The starting design is a nanobody (VHH) of 124 residues, modelled against a DUF1795 domain-containing protein from Microbacteriaceae.

Target sequence: MTGADTTTAGWRTRATAAGGFRVPAGWIDDDRTGALAVVRPEVAANPNGTFRENAVLSVVESAGDIVADSSNAIAEARAMLPWSHVVSVTPWPEGPFERRMQFLYEYEGVTVAVTKFTGTTRGGRVDLTCSAGLDTYPAMIGTFDSIAALSPLELLS

Starting nanobody: DVQLVESGGGLVQPGGSLRLSCAASGRTFLDHPMGWFRQAPGKEREFIGAITYEGGYTYYAVSEKGRFTISRDNSKNTLYLQMNSLRPEDTAVYYCAALRRWGEVSKTEDYEYWGQGTLVTVSS

Predicted complex (target, then binder):
Amino acid sequence: MTGADTTTAGWRTRATAAGGFRVPAGWIDDDRTGALAVVRPEVAANPNGTFRENAVLSVVESAGDIVADSSNAIAEARAMLPWSHVVSVTPWPEGPFERRMQFLYEYEGVTVAVTKFTGTTRGGRVDLTCSAGLDTYPAMIGTFDSIAALSPLELLS
Amino acid sequence: DVQLVESGGGLVQPGGSLRLSCAASGRTFLDHPMGWFRQAPGKEREFIGAITYEGGYTYYAVSEKGRFTISRDNSKNTLYLQMNSLRPEDTAVYYCAALRRWGEVSKTEDYEYWGQGTLVTVSS
């Protein structure tokens, strides 16, 4: 059982424009244009587990309210990820982000499961997009929720 | 454009305190996380710390932990650096800077706007 670990021993925080980006221990920076990212180090492969778990923090222009921003995030995911399936979109009042969305998509023969957290900062909409292959996702959900809950981001709400 | 002007620099004795101010004008101050940097003679510009858009979180370089405090007063468009327990090694030109909308706070390259600096001299 790999996803039940709730300890944050060895986690680090990356200081960003929107606040702190709390990242799992041992995960490697893998920044992208317009986004800060971390990826899980390569581990022994299993037949369905070639997808490297990752978390991406990005800021995009905001429509000025969380409902519109959530709708835009869903539309963007569907436009960027053909065959995506939205599993849930919920308010997340107990964490620093206002919305939590789960969806699936296909990538190079792997079903990828995503937990995406959406909030608003003064600098725009912030998205925390956490991805895992479907076979590892149940074990990773707690880690993804911890990244969101423990990241000291300056969110408006 | 955001225009930044530092003030409050000067000569101070070791062990003393000094508060630097950074007045912002132009585009909205609130659209930028803010940082403080310093540059001693012959050295590269060094990150001191940063503060988020509304002041909810601050970040400091490890070496400055405990002695320096960053704050912002958004009603006055002013950034502050409170420096305590000053040492001769703190002698430098101090700069405030505005970070672009997103990025890492310690990366000099991610700061779009800079003040001209204010000199702090710590000497007996």

All structures are predicted, and each effect comes from comparing computed interfaces rather than from measurement. Numbering runs sequentially along each chain, not by an antibody scheme.

The binder's CDR2 gathers around target E154, hydrogen bonding to it through the T52 side chain and the backbone from Y53 to G56. In CDR3, G103 and V105 pair backbone to backbone with target A17 and A15, E104 forms a salt bridge with target R14, and W102 rests on target G34 and V59. CDR1 sets L30 against target R122 and P33 against target A17. Each mutant is made from the best design so far, called the parent, and compared with it.

## Mutant 1: Y53P

With Y53P in CDR2, the nanobody is predicted to bind far more weakly. Y53 lies against target A17, R122 and G123, and its backbone hydrogen bonds to target E154. The mutant cannot be placed reliably. Proline removes both the aromatic ring and the backbone NH, and either loss could matter. The parent stays.

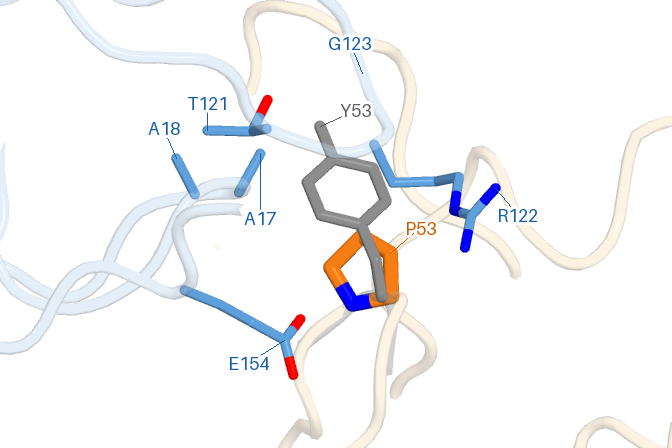
Y53P laid onto the parent's pose, with the old side chain gray, the new one orange, and target residues including A17, R122, G123 and E154 blue. Each close-up shows one of several predicted models, with close polar atoms joined by dashes; the text follows the consensus of the predictions, so the two can differ.

## Mutant 2: L30R

The CDR1 edit L30R is predicted to be beneficial. Like leucine, arginine leans on target R122, though it brings two positive charges together. Elsewhere, binder R101 gains contact with target E61 and W102 with target L36, while T52 loses its packing against target E154 but keeps the hydrogen bond. The local chemistry does not explain the gain, which may lie in those CDR3 shifts. L30R is carried forward.

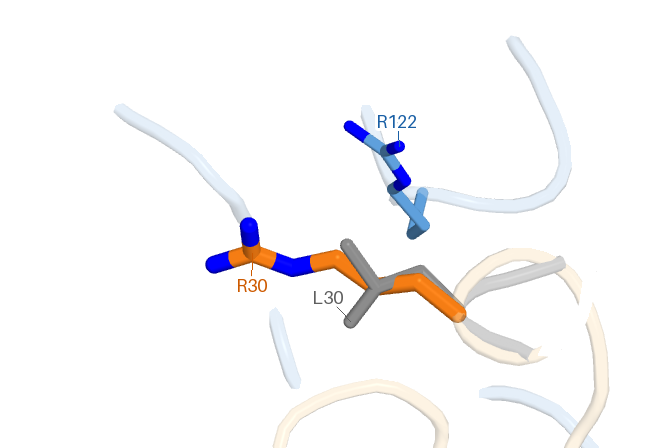
L30R beside target R122.

## Mutant 3: T52I

Predicted affinity is much lower with T52I in CDR2. The threonine hydroxyl hydrogen bonds to target E154, whereas the isoleucine mutant has no dependable binding mode. Isoleucine is larger and nonpolar, so this site may be sensitive to both shape and polarity. T52 is kept.

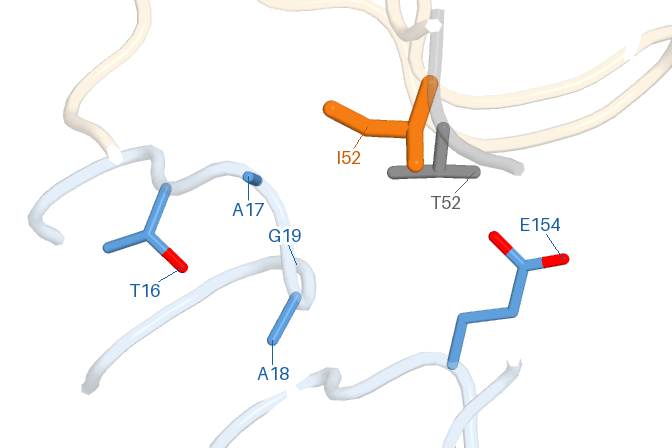
T52I near target E154 and the T16 to G19 loop.

## Mutant 4: E112A

E112A, late in CDR3, is predicted to be neutral. Neither glutamate nor alanine makes a lasting contact with the target, which probably explains why the charge is dispensable. The edit is not adopted.

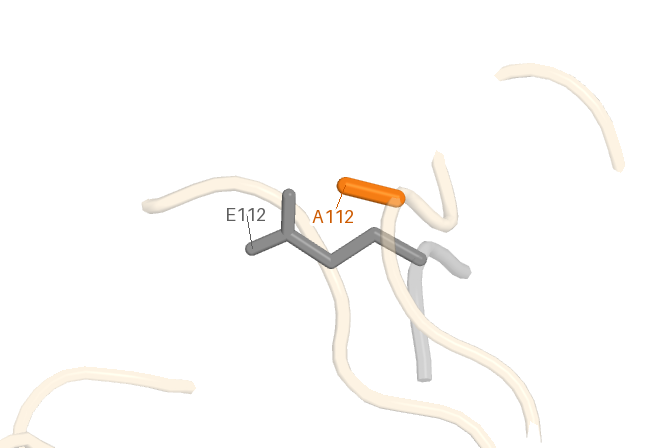
E112A, with no target residue near enough to draw.

## Mutant 5: R30D

The modelled interface deteriorates with R30D. Aspartate replaces the like-charge pairing at target R122 with a salt bridge, but no longer packs against it. That exchange looks attractive, and the contacts do not account for the result. In general, an exposed ion pair can gain little over leaving both charges in water. R30 stays.

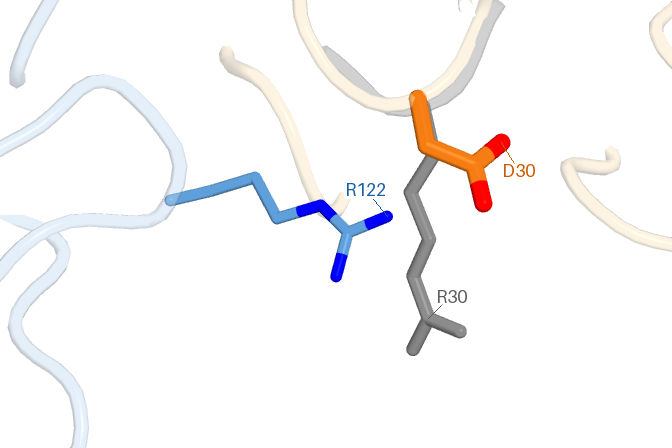
R30D next to target R122.

## Mutant 6: G103W

G103W in CDR3 is predicted to be strongly deleterious. The glycine backbone hydrogen bonds to that of target A17, and with tryptophan no convincing complex emerges. Such a close approach of two main chains probably leaves no room for an indole ring. Glycine is retained.

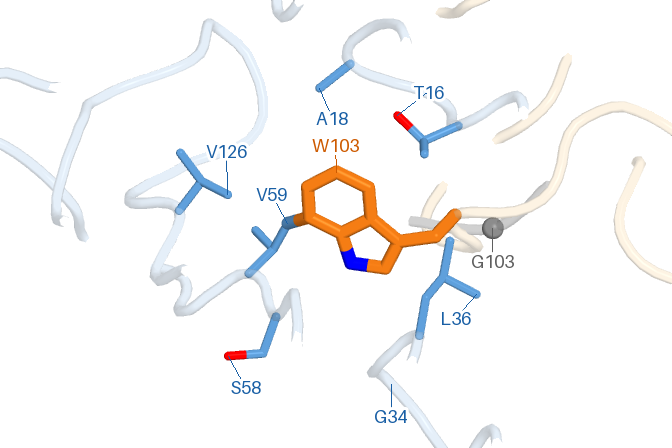
G103W among target T16, A18, G34, L36 and V59.

## Mutant 7: P33V

The CDR1 mutant P33V is predicted to bind much worse. Proline sits against target A17, while the mutant's placement is uncertain. Valine is also small and nonpolar, so the loss may reflect the shape of the proline ring or its restraint on the backbone. The parent is unchanged.

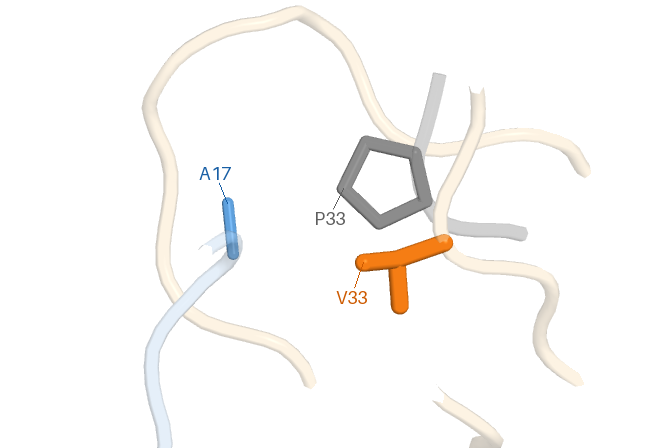
P33V beside target A17.

## Mutant 8: Y53P/E54R/W102L

Combining Y53P/E54R/W102L across CDR2 and CDR3 gives far lower predicted affinity. In the parent, Y53 touches target A17, A18, R122 and G123, E54 lies against target E154, and W102 covers target T16, L36, L57 and V59. The mutant yields no trustworthy arrangement. Y53P was damaging alone in the starting design and may suffice here, so the charge reversal and the smaller hydrophobe cannot be judged separately. None of the edits is kept.

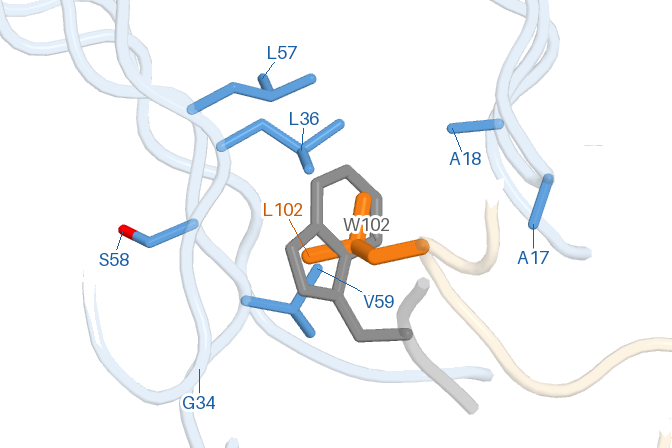
The W102L edit, with target residues including G34, L36, L57 and V59.

## Mutant 9: Y53L

With Y53L, the modelled interface deteriorates sharply. Tyrosine spans the target loops bearing A17 and R122, but the leucine mutant settles into no reliable position. Leucine retains a backbone NH and hydrophobic character, which suggests that the site needs more of tyrosine's reach, flat ring or hydroxyl. The edit is dropped.

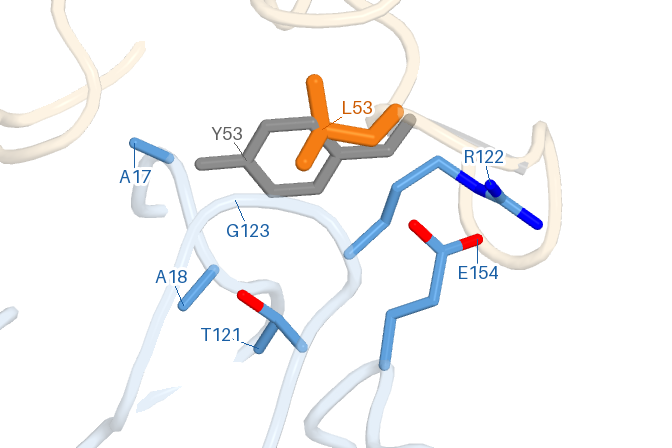
Y53L near target A17, A18, R122, G123 and E154.

## Mutant 10: Y53G

Y53G is predicted to bind far more weakly than the parent. Glycine leaves no side chain to fill the space between those target loops, and the resulting complex is too uncertain to read. Lost packing is a likely cause, perhaps compounded by a looser CDR2. Y53 stays.

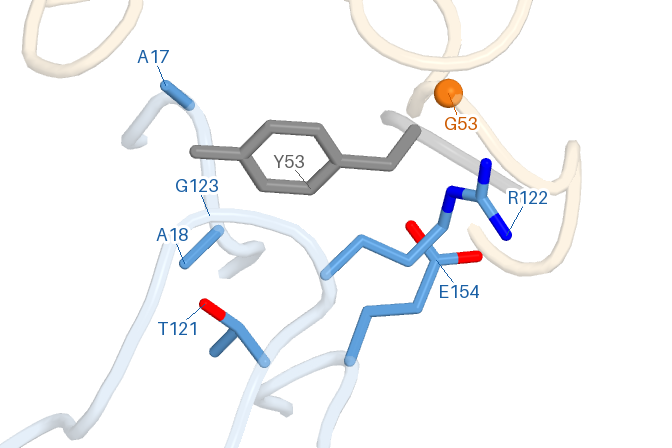
Y53G, with target A17, A18, R122, G123 and E154 around it.

## Mutant 11: Y53S

Y53S is predicted to be highly deleterious. Serine preserves the backbone hydrogen bond to target E154 but none of tyrosine's packing, and binder W102 also loses contact with target T16. Together with proline, leucine and glycine, this points to the tyrosine side chain itself as important, since the backbone bond alone appears insufficient. The parent stands.

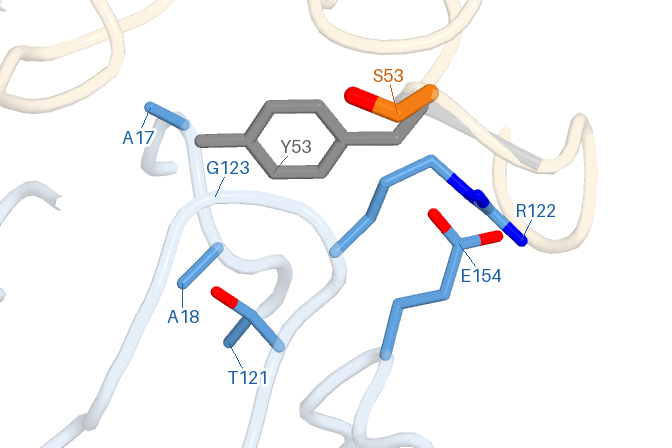
Y53S alongside target E154, A17, A18, R122 and G123.

## Mutant 12: E104Y

Predicted affinity falls steeply with E104Y in CDR3. Glutamate pairs with target R14 and rests on target L36, despite the nearby negative charge of target D31. The tyrosine mutant has no well-defined placement. Losing the salt bridge, or fitting in a bulky ring, probably costs more than relieving the repulsion gains. E104 is retained.

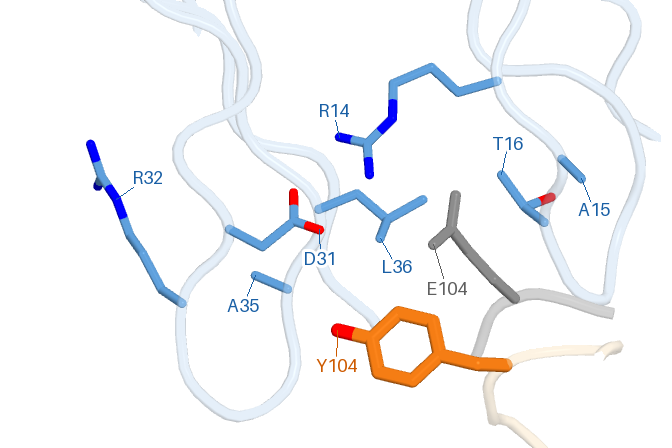
E104Y among target residues including R14, D31 and L36.

## Mutant 13: R30A

R30A leaves predicted affinity about the same. Alanine only grazes target R122, and binder R101 loses its contact with target E61. Neither the arginine nor that contact seems essential, so the earlier gain from L30R may owe as much to removing leucine as to adding arginine. The parent keeps R30.

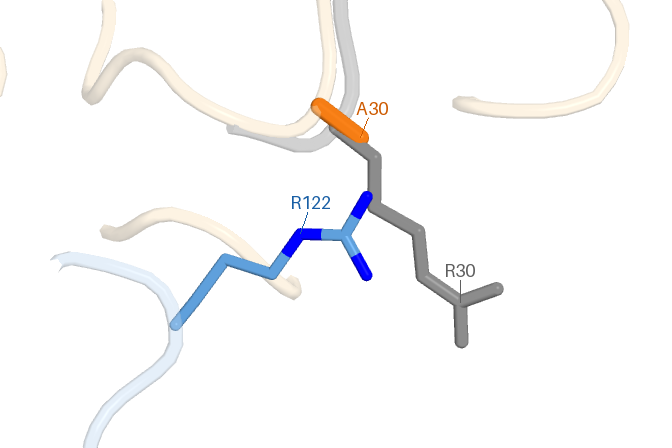
R30A facing target R122.

## Mutant 14: V105L

The CDR3 mutant V105L is predicted to bind more tightly. Leucine keeps valine's backbone hydrogen bond to target A15 and its packing on A15 and T16. The contact changes lie in CDR2, where Y57 leaves target L153 and E154 for A15, G19 and G20, and Y53 loses target A18. The longer side chain may help indirectly by seating Y57 against these small residues. V105L joins L30R in the parent.

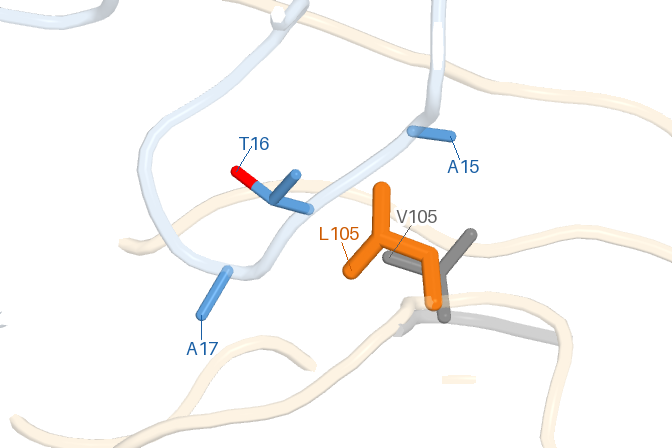
V105L against target A15, T16 and A17.

## Mutant 15: Y57F/L99H/T108E

The modelled interface improves with Y57F/L99H/T108E. In CDR2, F57 keeps tyrosine's contacts with target A15, G19, G20 and P152 and adds T13. In CDR3, H99 only brushes target A17, where leucine was packed, and position 108 makes no persistent contact before or after. Binder W102 gains target A35 but loses T16 and A17, while target A17 also trades contact with binder Y53 for L105.

A ring without a hydroxyl plausibly suits the largely nonpolar patch under F57, but no mutant isolates any of these edits. They are carried forward together.

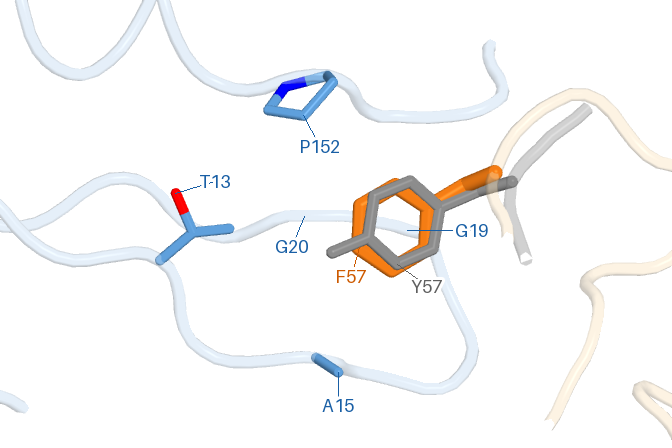
The Y57F edit over target T13, A15, G19, G20 and P152.

## Mutant 16: T52S

T52S is predicted to bind far worse. Serine keeps the hydrogen bond to target E154 and even packs against it, while binder Y53 gains target A17 and loses G123. These small shifts do not readily explain so large a loss. Given the isoleucine result, the position may need both threonine's hydroxyl and its branching methyl, perhaps to hold CDR2 in shape. T52 stays.

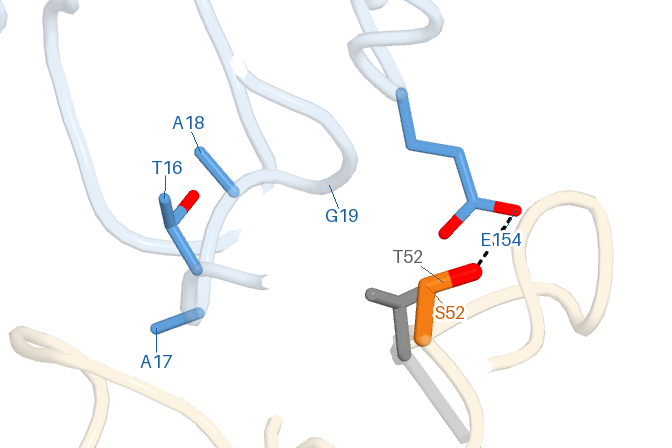
T52S beside target E154 and residues T16 to G19.

## The resulting design

The best design is mutant 15, which carries L30R/Y57F/L99H/V105L/T108E relative to the start. It is predicted to bind far more tightly than the starting nanobody, and its interface is modelled with confidence.

Final sequence: DVQLVESGGGLVQPGGSLRLSCAASGRTFRDHPMGWFRQAPGKEREFIGAITYEGGFTYYAVSEKGRFTISRDNSKNTLYLQMNSLRPEDTAVYYCAAHRRWGELSKEEDYEYWGQGTLVTVSS

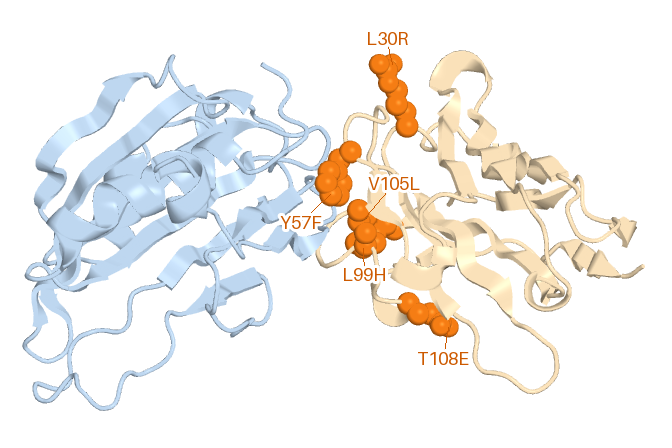
The whole final complex, with the target pale blue, the binder pale orange, and side chains that differ from the start as orange spheres.

## What this target wants

The predictions favor a binder that meets target A15 and A17 backbone to backbone and surrounds target E154 with hydrogen bonds. In CDR2, that goes with threonine at 52, tyrosine at 53 against target R122 and G123, and an aromatic ring at 57 over target A15, G19, G20 and P152. In CDR3, they favor glycine at 103, glutamate at 104 facing target R14, and leucine over valine at 105. Binder W102 covers target G34, A35 and V59, though it is never edited alone, and F57, H99 and E108 are supported only as a set.

In CDR1, proline is preferred at 33. Binder position 30 accepts arginine or alanine about equally, and in the final model the salt bridge to target R122 comes from the binder's own D31. Position 112, away from the interface, tolerates losing its charge.

The predictions argue against shrinking Y53, adding bulk at G103, swapping E104 for an aromatic residue, or placing aspartate at 30 merely to match a charge. Even the mild-looking T52S and P33V carry large predicted losses, so close to target A17 and E154, exact shape appears to matter as much as chemical class.